Q: The target is the FAD assembly factor SdhE from Gammaproteobacteria: MRELDDLLMRWIETRYDNSTAAEISAFESLLALPDPEISAYLLKRQTPSIEAHGLIVRQILDTDSAG

The starting binder is a nanobody, numbered sequentially along its chain: QVQLQESGGGLVQAGGSLRLSCAASGGSFRKLTMAWFRQAPGKAREFAAGIRAFTGATDYEDSVKGRFTISRDNAKNTMYLQMNSLKPEDTAVYYCAAGSMYVTGTLRYEEDYDYWGKGTQVTVSS

A: All structures and binding effects discussed here are computed, not measured.

Q: Does the candidate with M101L and T104I, both in the binder's CDR3, weaken or strengthen the association?

A: It is predicted to do neither, so the starting design remains the template, our best so far. L101, like methionine, only grazes the target's D5. I104 gives up threonine's hydrogen bonds to the target's D35 and instead packs against M1, L4 and D35, perhaps an even trade.

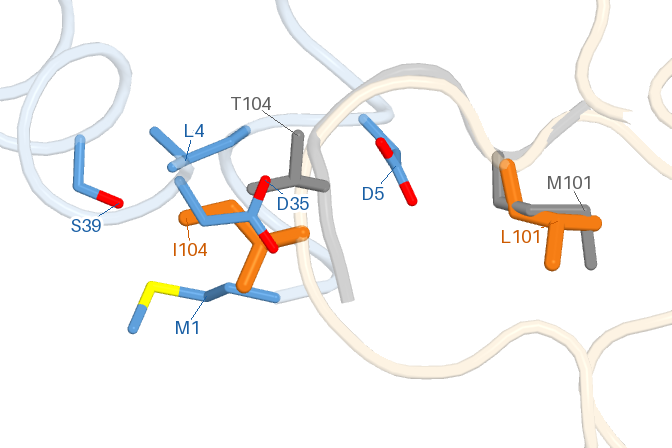
T104I and M101L near target M1, L4, D5, D35 and S39, with the old binder laid onto the new pose (old side chains gray, new orange, target residues blue). The close-ups each come from a single predicted structure, whose polar contacts are dashed; the description keeps to bonds found in a majority of the models.

Q: I only have budget for mutations that improve binding. Does S100H, in CDR3, qualify?

A: It qualifies; predicted binding goes up. Serine hardly reaches the target's D5 and M9, whereas the larger histidine ring rests against M9, probably covering more of that nonpolar side chain. This becomes the template.

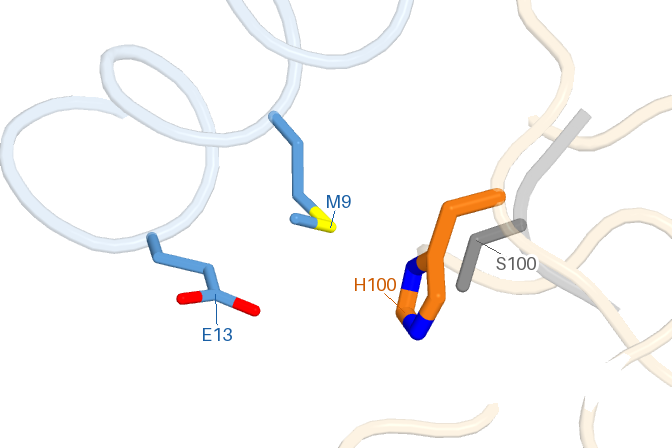
S100H with target M9 and E13.

Q: What is the expected outcome of R30L in CDR1 with Y102F, T104S and G105A in CDR3?

A: Probably diminished binding, so the template stays. L30 keeps the contact with the target's Y16, F102 adds packing on D5 and L31, and A105 just skims D35, as glycine did. But T104, which in this template packs on the target's M1 and L4 and hydrogen-bonds to the M1 backbone, loses that hold as serine. The binder's K31 also loses its backbone bond to target I12, and T55 leaves target L31. These losses may outweigh the gains, though no single mutation can be blamed.

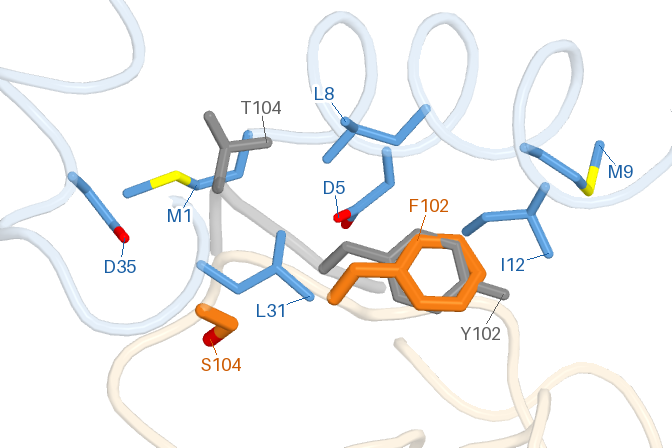
Y102F and T104S with target M1, D5, L8, M9, I12, L31 and D35.

Q: True or false: with F54M in CDR2, plus Y102N, V103L and T104R, the binder no longer binds as well as the template.

A: True, it is predicted to bind far less well, and has no reliable pose. In the template, F54 lies against the target's I12, Y16, F27 and L31, while Y102, V103 and T104 cover nonpolar residues including L4, L8 and M9. Removing aromatic rings and adding polar groups plausibly disrupts this packing.

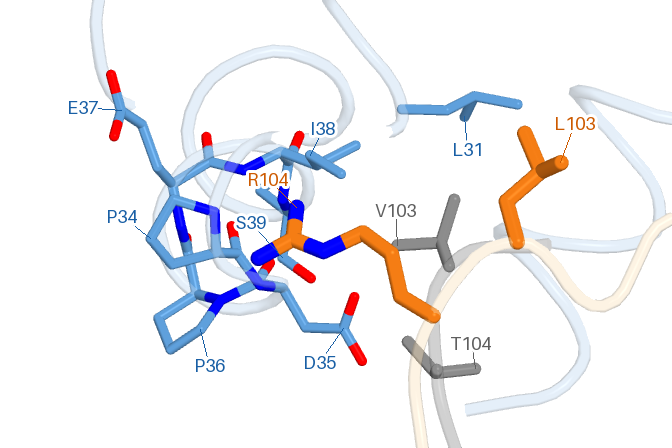
T104R and V103L laid onto the template's pose, near target L31 and P34 through S39.

Q: Do R30K, T55Q, Y102P and T104F together weaken or strengthen the association?

A: They strengthen it in the prediction, and all carry into the new template. Where threonine reached the target's M1 and L4, F104 also packs against D5, L8, D35, I38, S39 and L42, suggesting that the ring fills a largely hydrophobic pocket. P102 keeps tyrosine's packing on L8, M9 and I12, but proline has no backbone NH and the hydrogen bond to D5 goes. The backbones of binder F104 and G105 now bond to D5.

Binder V103 shifts from target I38 to L31. In CDR2, Q55 retains packing on the target's L31 and A32, and its longer side chain adds a hydrogen bond to the E28 backbone. K30 stays on target Y16. The credit belongs to the set.

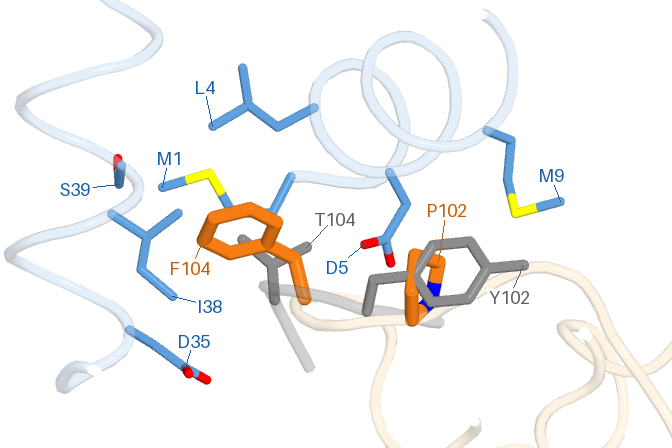
T104F and Y102P with target M1, L4, D5, M9, D35, I38 and S39.

Q: Would F54G with F104R earn a place in my budget?

A: No; predicted binding falls sharply, with no dependable pose, and the template stands. Glycine removes the ring that covers the target's I12, Y16, F27 and L31, while arginine brings a charge to a position surrounded by L4, L8 and I38. Either could be costly.

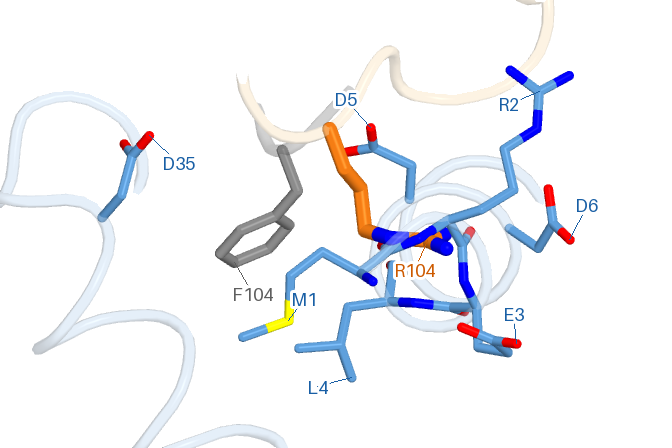
F104R laid onto the template's pose, near target M1 through D6 and D35.

Q: What should I expect from F104Y alone?

A: Probably much weaker binding; the candidate has no convincing pose. Tyrosine adds only a hydroxyl, so the pocket that holds F104, between the target's L4, L8, I38 and L42, may lack room or a hydrogen-bond partner for it.

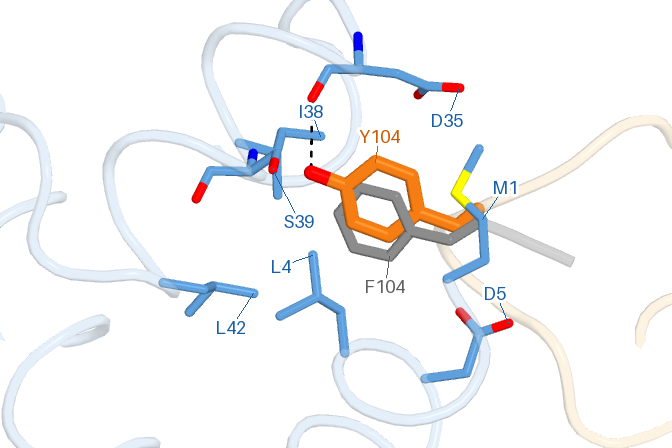
F104Y with target M1, L4, D5, D35, I38, S39 and L42.

Q: True or false: K31R in CDR1 with V103I leaves the binder worse than the template.

A: True, and by a wide predicted margin. K31 packs on the target's I12 and forms salt bridges with E13 and D17; arginine keeps only the D17 bridge. I103 retains valine's contacts and adds target M9, and binder M101 gains D5. However, binder P102 comes off D5 and L8, and Q55 loses its bond to E28. Even conservative mutations can apparently unsettle their neighbors.

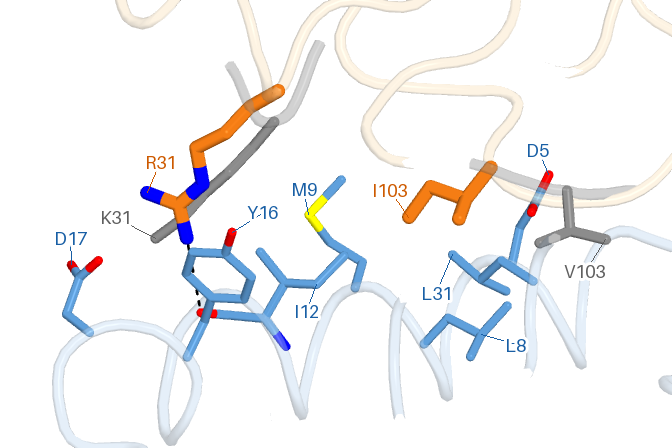
V103I and K31R with target D5, L8, M9, I12, Y16, D17 and L31.

Q: Does F104P weaken or strengthen the association?

A: It weakens it greatly in the prediction, leaving no trustworthy pose. Proline is too short to replace the phenyl ring and cannot donate a backbone hydrogen bond to the target's D5, which may both matter.

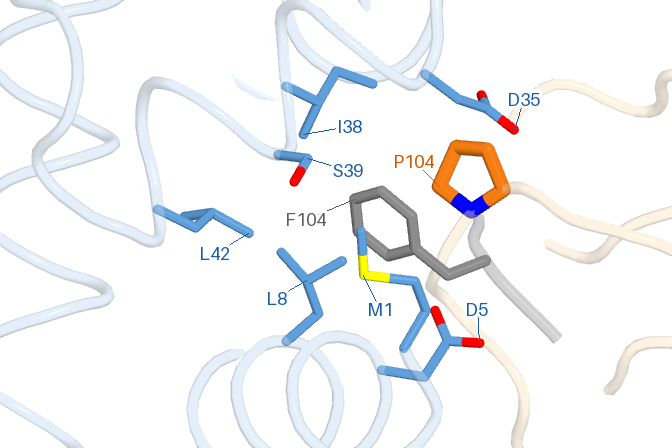
F104P laid onto the template's pose, near target M1, D5, L8, D35, I38, S39 and L42.

Q: Is F104S worth my budget?

A: It isn't; expected binding drops steeply, and no pose is reliable. Serine keeps the backbone NH but would leave the space by the target's L4, L8 and I38 unfilled. This suggests that the template depends on the ring itself, although earlier designs found a pose with smaller residues here.

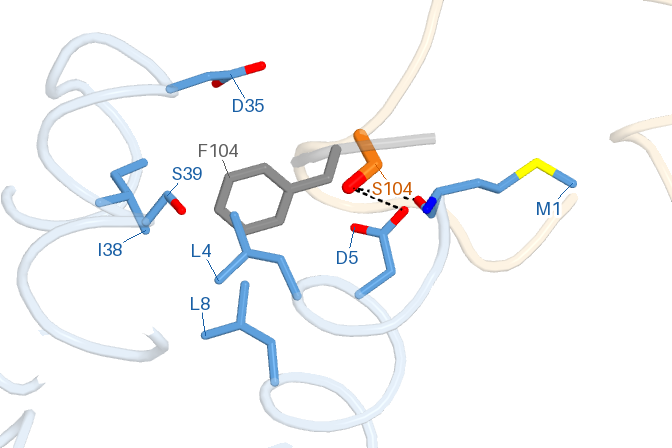
F104S with target M1, L4, D5, L8, D35, I38 and S39.

Q: What is the expected outcome of F54N?

A: Probably far poorer binding, without a credible pose. This mutation isolates position 54, where a small polar amide seems a poor substitute for a ring against the target's I12, Y16, F27 and L31.

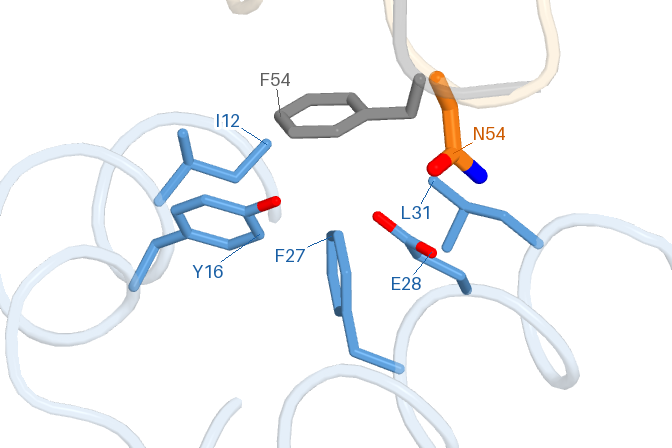
F54N laid onto the template's pose, near target I12, Y16, F27, E28 and L31.

Q: True or false: F54D, with G105M, D112E and D114G in CDR3, binds less well than the template.

A: True; predicted binding is much worse and the pose is uncertain. Aspartate brings a charge to the target's hydrophobic patch around F27, and methionine might crowd the loop where G105 bonds to target D5. The binder's D112 and D114 only brush target R2 in the template, and the effect of changing them can't be separated out.

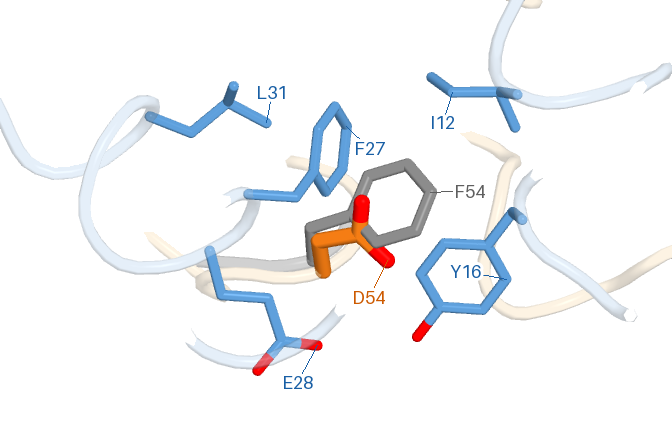
F54D laid onto the template's pose, near target I12, Y16, F27, E28 and L31.

Q: Does K31D weaken or strengthen the association?

A: It is predicted to weaken it severely. Lysine's salt bridges to the target's E13 and D17 vanish, as does its packing on I12, and aspartate touches only M9. Binder P102 also loses I12. A negative charge is likely repelled by this acidic part of the target.

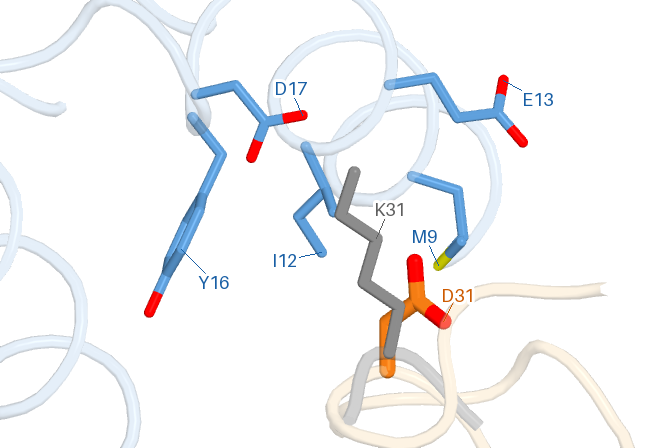
K31D with target M9, I12, E13, Y16 and D17.

Q: Does the combination H100M, M101Y, V103H and F104N qualify for my budget?

A: It doesn't; computed binding goes far down, with no well-defined pose. M101 has little contact to lose, but H100 packs on the target's M9, V103 on L8 and L31, and F104 in the pocket. Losing that last ring might suffice, though the mutations aren't separated here.

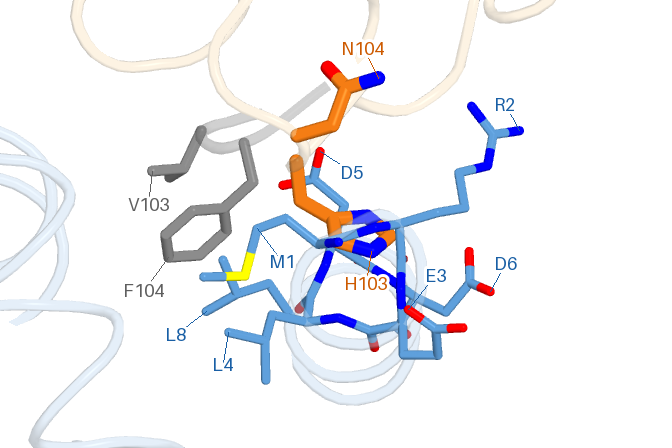
F104N and V103H laid onto the template's pose, near target M1 through D6 and L8.

Q: What outcome is expected for V103Y?

A: Probably greatly diminished binding. Tyrosine keeps valine's backbone bond to the target's D5 and its packing on L8, but trades L31 for M9 and I12. Binder H100 loses M9, and P102 loses D5 and L8. The bulky ring seems to displace its neighbors, and new contacts from binder M101 to D5 and G105 to D35 don't compensate.

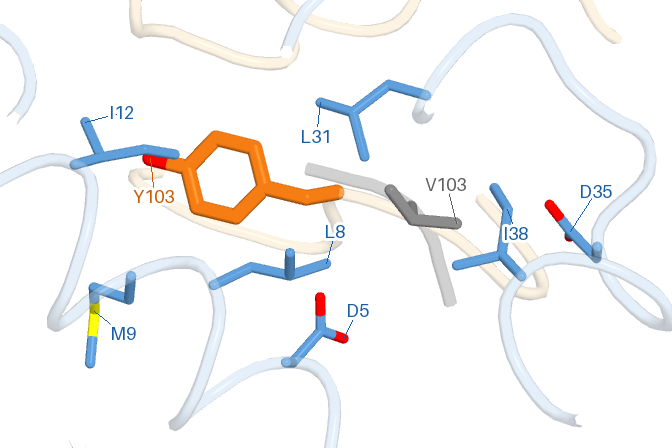
V103Y with target D5, L8, M9, I12, L31, D35 and I38.

Q: True or false: with K31P and F54S, the binder falls short of the template.

A: True, far short in the prediction, and no pose can be trusted. Proline cannot form salt bridges with the target's E13 and D17, and serine offers little to the patch around F27. Both losses probably contribute.

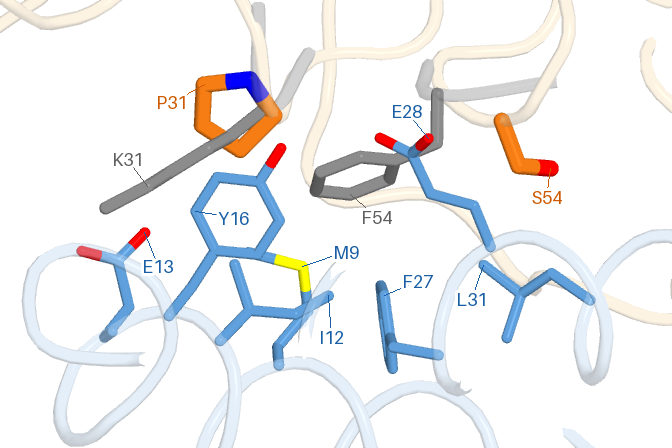
F54S and K31P laid onto the template's pose, near target M9, I12, E13, Y16, F27, E28 and L31.

Q: Do T106D and D112E, both in CDR3, weaken or strengthen the association?

A: They are predicted to strengthen it, and both enter the template. D112 only grazes the target's R2, while glutamate, one carbon longer, forms a salt bridge with it. Position 106 makes no lasting target contact before or after. The bridge is the likelier explanation, but neither mutation is tested alone.

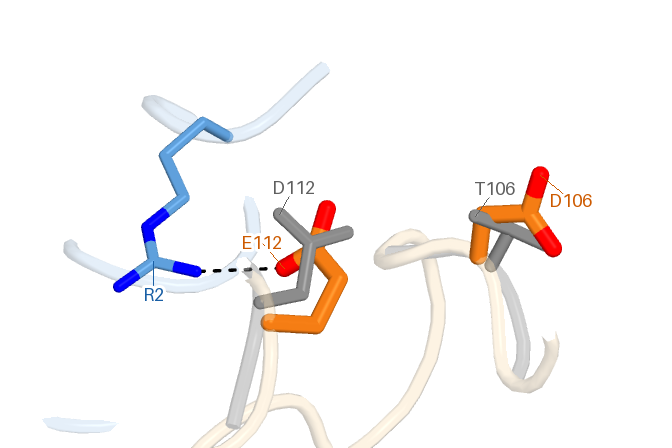
D112E and T106D with target R2.

Q: Which design is best overall?

A: That last candidate, carrying R30K, T55Q, S100H, Y102P, T104F, T106D and D112E. It is predicted to bind far better than the start, with moderate confidence in its interface. Its sequence is: QVQLQESGGGLVQAGGSLRLSCAASGGSFKKLTMAWFRQAPGKAREFAAGIRAFQGATDYEDSVKGRFTISRDNAKNTMYLQMNSLKPEDTAVYYCAAGHMPVFGDLRYEEEYDYWGKGTQVTVSS

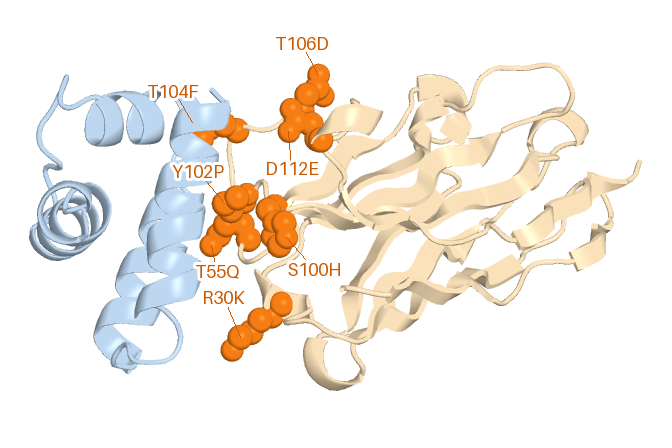
The final complex, with the target pale blue, the binder pale orange and side chains that differ from the start as orange spheres.

Q: What does this target want from a binder?

A: The predictions favor two phenylalanine anchors: F54 on the target's I12, Y16, F27 and L31, and F104 among L4, L8 and I38. CDR3 does best with compact nonpolar P102 and V103 against the target's L8, H100 on M9, and a backbone at 103 to 105 that can hydrogen-bond to D5.

Around this core, they favor complementary polar groups with enough reach: lysine at 31 for the target's E13 and D17, probably glutamate at 112 for R2, and possibly glutamine at 55 for the E28 backbone. They disfavor small, polar or charged replacements for either anchor, even tyrosine at 104, along with extra bulk at 103 and a negative charge at 31.